# A helical minibinder on a 2'-5' RNA ligase

The binder covered a largely nonpolar surface of a 2'-5' RNA ligase from Actinomycetes, formed by proline-rich loops, a short helix and a stretch near the N-terminus. It was a 63-residue minibinder with two helices.

Target sequence: MTADASASFVSGQTALVVPVPEAEPAVRAWRDRFDPAARAGVPAHVTVLFPFLPEPLVDAGTRAALDEIFGSHPSFDVRFEDCGRFPGLLYLAPAPDAPFRRLTEAVVARWPEAPPYGGKYEPHPHLTVAQSHDDTLLDEAEADIRTGLPFSARVSKVDLVAYTGTDWQHRTSFALR

Starting binder: SEEERKIFLALFSLLQLLQQRLFSAEREGGSRGEDSAEADILKALYNFFKELYEYFLRRLKSQ

In silico complex, binder last:
Amino acid sequence: MTADASASFVSGQTALVVPVPEAEPAVRAWRDRFDPAARAGVPAHVTVLFPFLPEPLVDAGTRAALDEIFGSHPSFDVRFEDCGRFPGLLYLAPAPDAPFRRLTEAVVARWPEAPPYGGKYEPHPHLTVAQSHDDTLLDEAEADIRTGLPFSARVSKVDLVAYTGTDWQHRTSFALR
Amino acid sequence: SEEERKIFLALFSLLQLLQQRLFSAEREGGSRGEDSAEADILKALYNFFKELYEYFLRRLKSQ
Repeated sequence: MTADASASFVSGQTALVVPVPEAEPAVRAWRDRFDPAARAGVPAHVTVLFPFLPEPLVDAGTRAALDEIFGSHPSFDVRFEDCGRFPGLLYLAPAPDAPFRRLTEAVVARWPEAPPYGGKYEPHPHLTVAQSHDDTLLDEAEADIRTGLPFSARVSKVDLVAYTGTDWQHRTSFALR
Repeated sequence: SEEERKIFLALFSLLQLLQQRLFSAEREGGSRGEDSAEADILKALYNFFKELYEYFLRRLKSQ
């Protein structure tokens, strides 16, 4: 509900995302067709926080603070072996998910004004595959995706991306420890 | 300029809330009457505040 990404993006929105290139063989075709974020240029990812601050407010001081925060968190391994659903949305579930939740919580604690509900954001880490009102389509996507599971990934960075009015573009990468 | 930054952040936050409300209304569909009229009003408000937001975004980018 409040964490649901809108299909419509607004110029100057930013997001903090963990890229998961290991997912691309399994999810790319479905995401390109049925995930608005992929159509707008975001590769396969787990969102740490969206929306973050609007781009003009992400200054050098903000980027330095993000670098310090993420640099204090260890890199970690994650496995994707199960699917999950939100209403109208198929996703892959990372295991463990606690390291992602800790990244989100650290950012929200530092910038409580970023979440729309004044810091009432409850993270549910996930890698979106497809969004559709057609449950039959989501069932087909899940059956296909499962042939590519399980896979593992190494999480070693968080990326800041910004919406230009036409697509999402990379701005800065922040290394984990 | 600090006041402009505060206005800009407030508009940004308002747009996020309006987007979420419109998205929820479209996904749930269904009810006639007040929900339909409310969706029209929310869409009009969204478009108006999006124009204000884009105005301030351009000003801050030019600084």

All structures and binding outcomes here were computational predictions, and none came from an experiment. Each variant carried one edit to the binder and was compared with the baseline, the best design up to that point.

## The middle of helix 1 and its neighbor on helix 2

Gln19 to Glu reduced predicted binding. The binder's glutamine had hydrogen-bonded to the target's Ser8 backbone and Gln13, and the variant could not be placed reliably. Glutamate has a similar shape but is charged and lacks the amide's hydrogen-bond donor, either of which may have mattered.

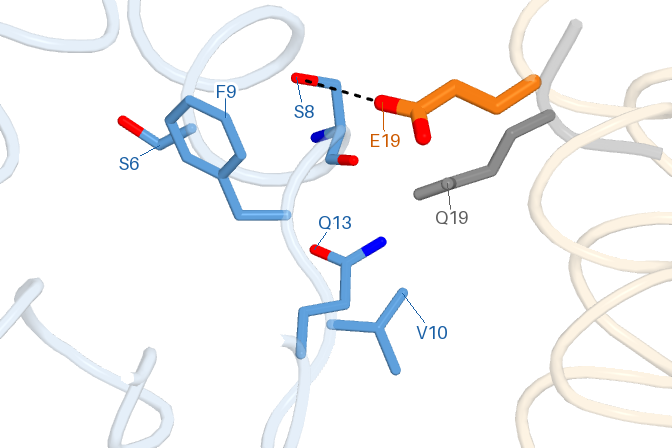
Gln19 to Glu near target Ser8 and Gln13, with the old side chain gray, the new one orange and target residues blue. Throughout, dashed lines are the polar contacts of just the one model drawn; only those that persist from model to model count as bonds in the text.

Tyr53 to Met was predicted to be damaging. On helix 2, the tyrosine had rested against the target's Val10 and hydrogen-bonded to its Ser11 backbone. Methionine offers neither ring nor hydroxyl, which plausibly explained why its binding mode was uncertain.

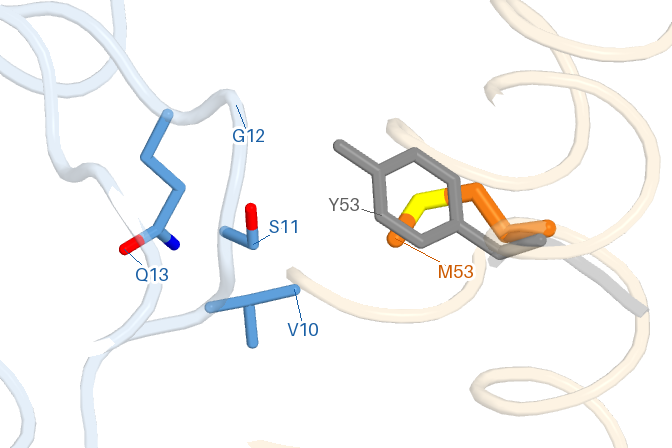
Tyr53 to Met, laid onto the earlier design's pose, near target Val10 and Ser11.

Phe12 to Asn brought a predicted loss. The ring had lain against the target's Gln13, Pro51, Leu53 and Pro54, a mostly nonpolar patch that a small amide would probably cover poorly. No dependable complex emerged.

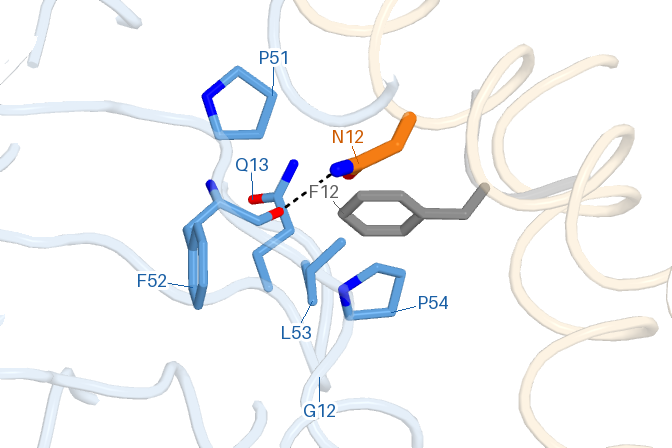
Phe12 to Asn among target Gln13, Pro51, Leu53 and Pro54.

Gln16 to Phe improved predicted binding and became the baseline. Phenylalanine gave up the hydrogen bond to the target's Gln13 while keeping contact with its Pro51 and Pro116. Aromatic faces stack well on proline rings, and that fit apparently outweighed the lost bond.

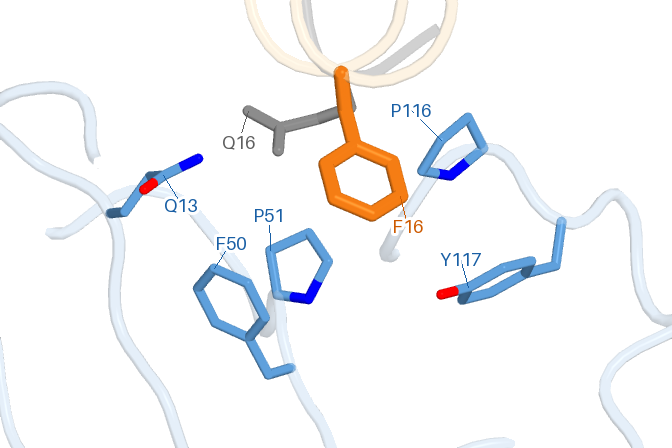
Gln16 to Phe beside target Gln13, Pro51 and Pro116.

With Phe16 to Val, predicted affinity decreased sharply, and the binder's placement became doubtful. Valine is also hydrophobic, but it was probably too short to span the target's Pro51 and Pro116, as both glutamine and phenylalanine had done.

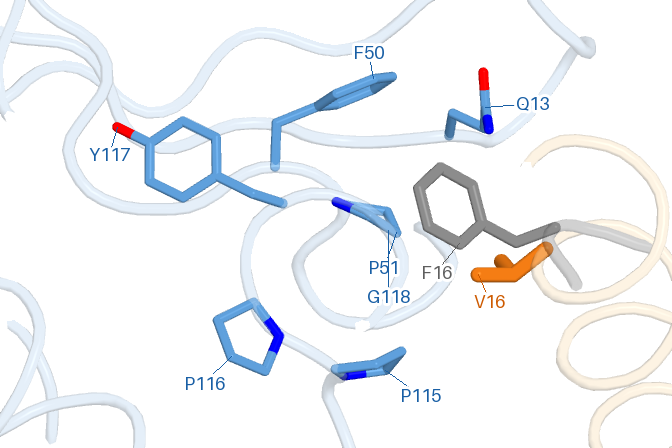
Phe16 to Val near target Pro51 and Pro116.

## The end of helix 1 and the body of helix 2

Gly29 to Asn left predicted binding essentially unchanged. Neither residue, at the end of helix 1, made lasting contact with the target. The baseline kept glycine.

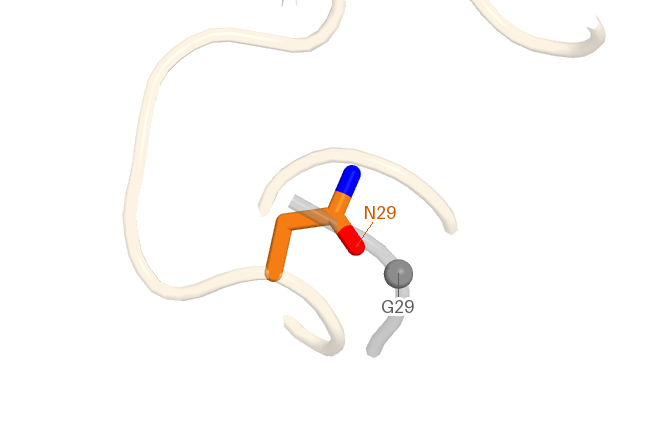
Gly29 to Asn, with the old binder laid onto the new pose and no target residue close enough to draw.

Tyr46 to Pro caused a large predicted loss. The tyrosine had only grazed the target's Val10, yet the variant had no trustworthy placement. Proline lacks the backbone NH needed within a helix, so distortion of helix 2 was a likelier cause than the missing contact.

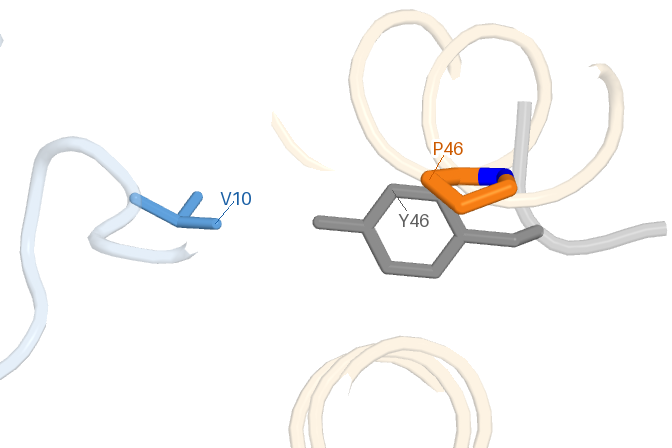
Tyr46 to Pro near target Val10.

## Helix 1 from the prolines to the target's N-terminus

Phe12 to Asn, now made alongside Phe16, again reduced predicted binding. This time a complex could be modelled: asparagine touched the target's Pro51 and Pro54 and hydrogen-bonded to its Phe52 backbone, but no longer reached its Gln13 or Leu53. Other contacts shifted too, with the binder's Tyr53 losing its bond to the target's Ser11 and meeting the target's Pro54. The new hydrogen bond evidently did not compensate for the ring.

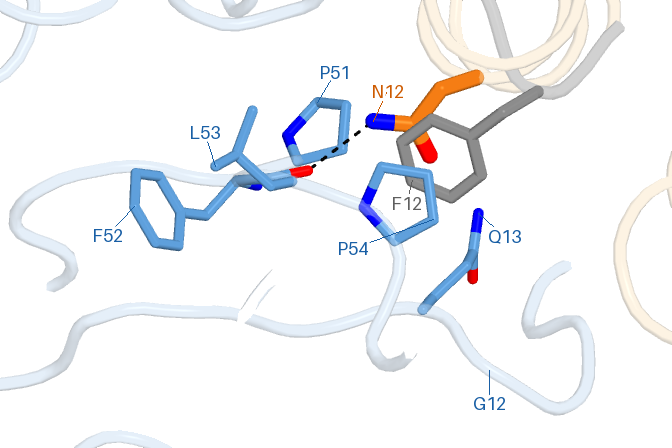
Phe12 to Asn near target Pro51, Phe52, Leu53 and Pro54.

Phe8 to Ser was predicted to be severely damaging. Phenylalanine had covered the target's Pro54, Pro56 and Leu57. A small, polar serine would likely leave that hydrophobic surface bare, and the variant found no convincing binding mode.

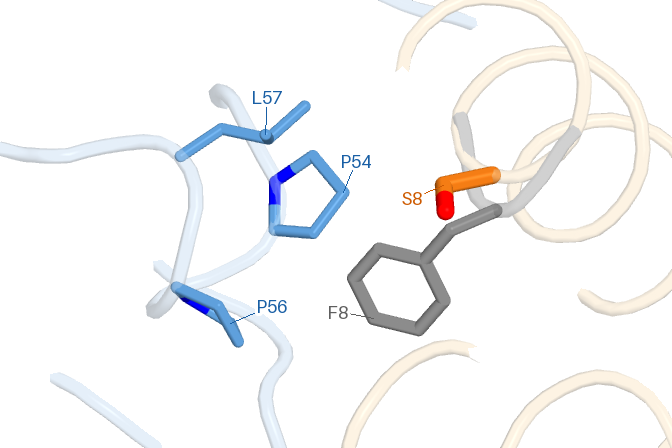
Phe8 to Ser facing target Pro54, Pro56 and Leu57.

Phe23 to Met was predicted to be tolerated, with no clear change, and was not retained. Contact with the target's Asp4 gave way to a light brush against its Asp4 and Ala5, suggesting that the ring had contributed little.

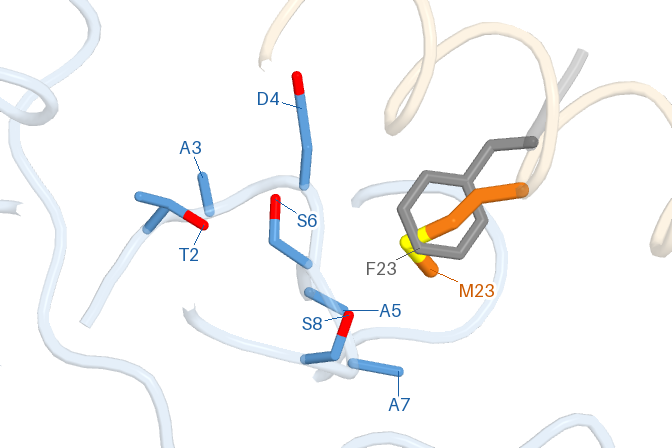
Phe23 to Met near target Asp4 and Ala5.

Phe12 to Thr lowered predicted affinity steeply and left the complex ill defined. Short, branched and partly polar, threonine presumably could not replace the ring's coverage of the target's Gln13, Pro51, Leu53 and Pro54.

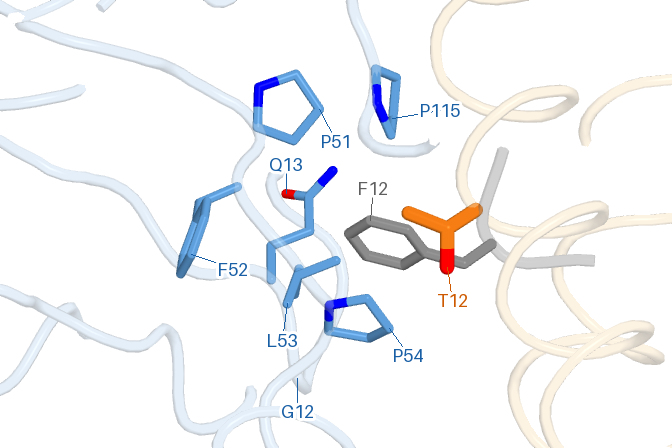
Phe12 to Thr near target Gln13, Pro51, Leu53 and Pro54.

Phe12 to Trp also produced a large predicted loss, without a reliable placement. Aromatic character was therefore not enough at this patch. With both smaller and larger residues faring worse, the site appeared to suit phenylalanine's particular size and shape.

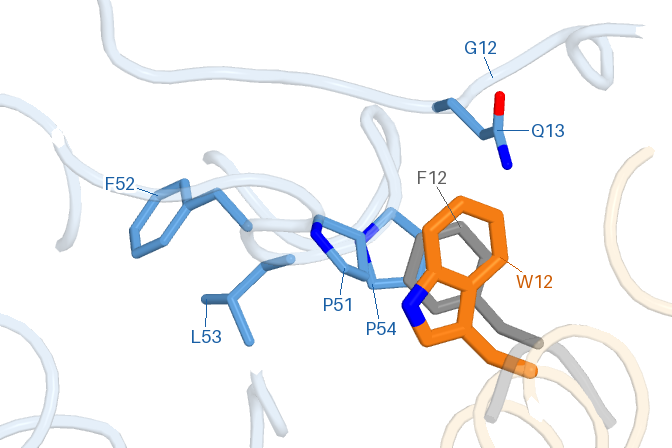
Phe12 to Trp among target Gln13, Pro51, Leu53 and Pro54.

Leu9 to Val greatly reduced predicted binding. In the baseline, leucine reached the target's Pro54, Leu57 and Glu113, whereas valine kept only the target's Leu57. Its shorter reach was the likely cause, perhaps compounded by its weaker preference for helices.

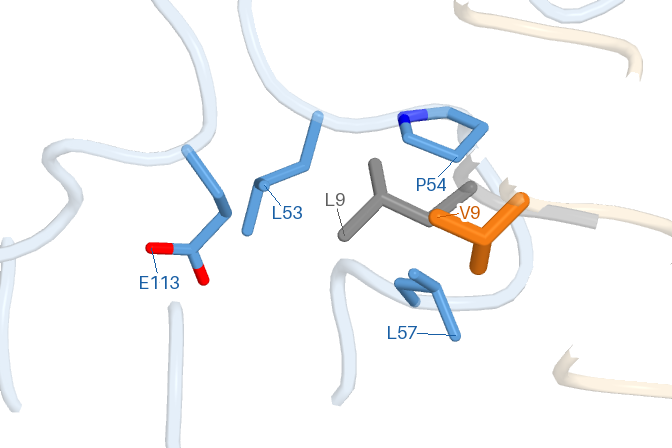
Leu9 to Val near target Pro54, Leu57 and Glu113.

Phe8 to Leu gave a large predicted gain and joined Phe16 in the baseline. Leucine stayed against the target's Pro54 and Pro56 but lost its Leu57, while the binder's Phe23 left the target's Asp4. These lost contacts did not explain the gain. Leucine may have fitted the prolines more comfortably while preserving the nonpolar cover that serine lacked.

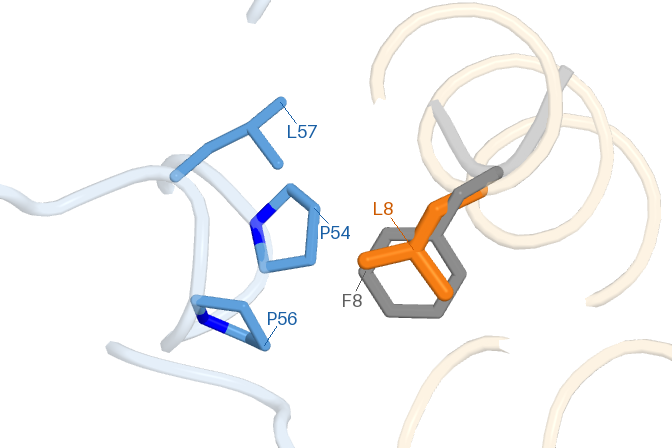
Phe8 to Leu against target Pro54, Pro56 and Leu57.

## The far end of helix 2 and the loop contacts of helix 1

Leu57 to Ala, on the binder's helix 2, was predicted to be highly damaging. The leucine had nestled against the target's Ser11, Gly12 and Pro56. A lone methyl group probably could not fill that space, and the variant's position on the target was uncertain.

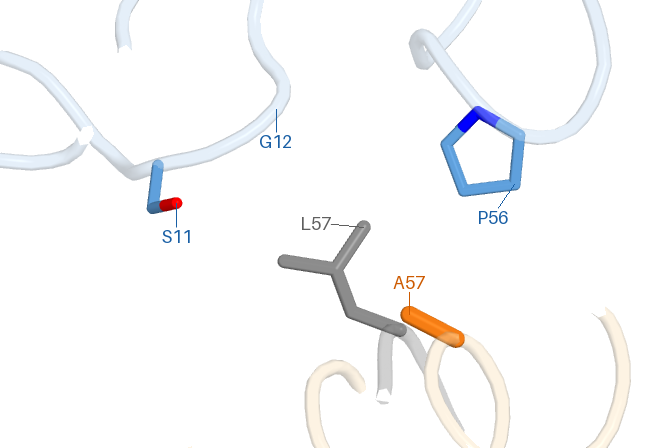
Binder Leu57 to Ala near target Ser11, Gly12 and Pro56.

After Phe23 to Gln, predicted binding was about the same, so phenylalanine stayed. The ring had by then settled against the target's Ala5 and Ser6, while glutamine held no stable contact. As with methionine, this contact seemed dispensable.

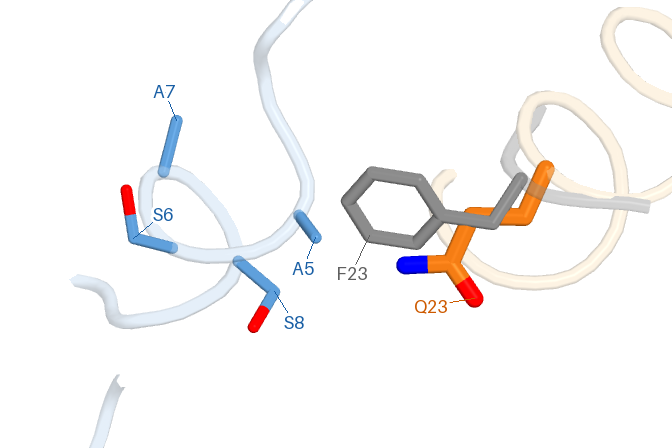
Phe23 to Gln near target Ala5 and Ser6.

Leu17 to Met made no appreciable difference to predicted affinity and was not carried forward. Leucine had leaned on the target's Tyr117, and methionine only skimmed its Pro116. Either nonpolar chain seemed adequate at this edge.

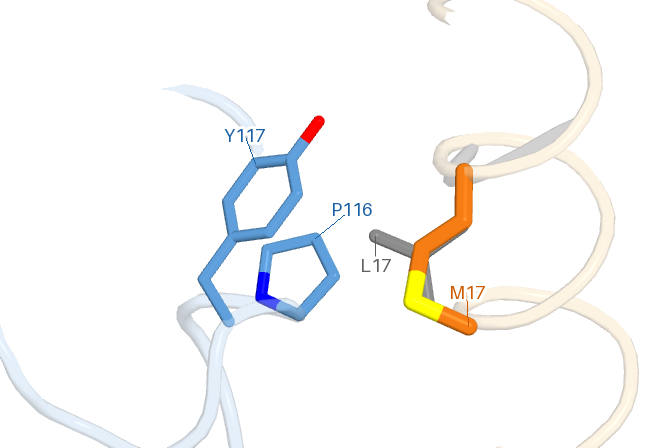
Leu17 to Met beside target Pro116 and Tyr117.

Ser13 to Asn was predicted to be tolerated, without a clear gain, and the baseline stood. Contact with the target's Pro116 was exchanged for a hydrogen bond to its Glu113 backbone. Near the rim, where water competes for such bonds, the trade may have been roughly even.

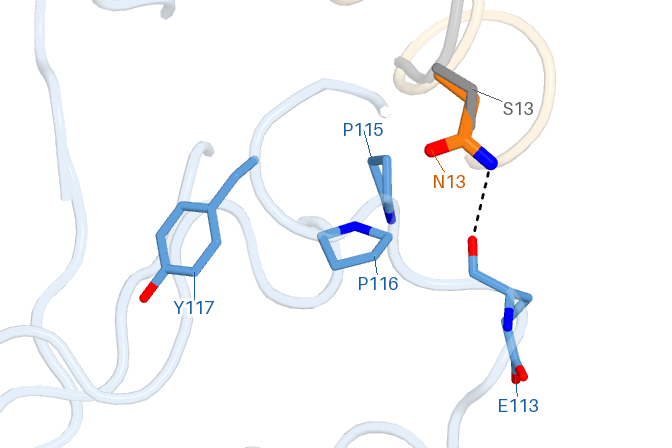
Ser13 to Asn near target Glu113 and Pro116.

## The interface as a whole

The best design combined Gln16 to Phe with Phe8 to Leu. Its predicted binding was far better than that of the starting binder, and its interface was modelled with confidence.

Final binder: SEEERKILLALFSLLFLLQQRLFSAEREGGSRGEDSAEADILKALYNFFKELYEYFLRRLKSQ

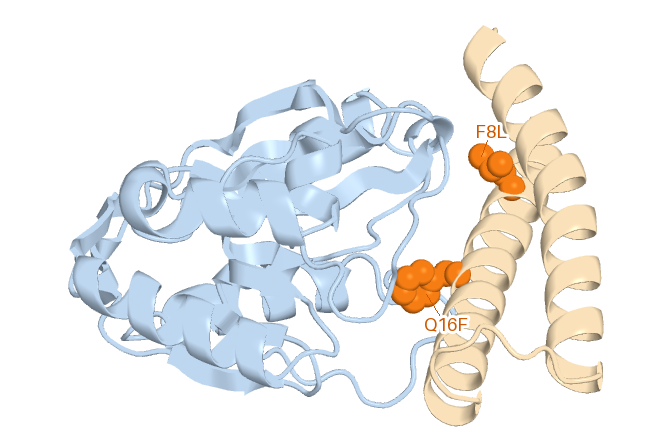
The final complex, with the target pale blue, the binder pale orange and the side chains that differ from the start as orange spheres.

The predictions favored well-sized hydrophobic side chains over the target's prolines. On helix 1, these were Leu8 against the target's Pro54 and Pro56, Leu9 reaching its Pro54, Leu57 and Glu113, Phe12 on the patch around its Pro51 and Leu53, and Phe16 across its Phe50, Pro51 and Pro116. On helix 2, Leu57 covered the target's Ser11, Gly12 and Pro56. They also favored keeping the binder's Gln19 and Tyr53, which hydrogen-bonded to the target's backbone at Ser8 and Ser11, respectively. Binder positions 13, 17, 23 and 29 accepted the substitutions tried, without benefit.

The changes to avoid, by these predictions, were short or small polar side chains at the hydrophobic positions, tryptophan at 12, glutamate at 19, methionine at 53 and proline within helix 2. Fit appeared to matter more than bulk or an extra hydrogen bond.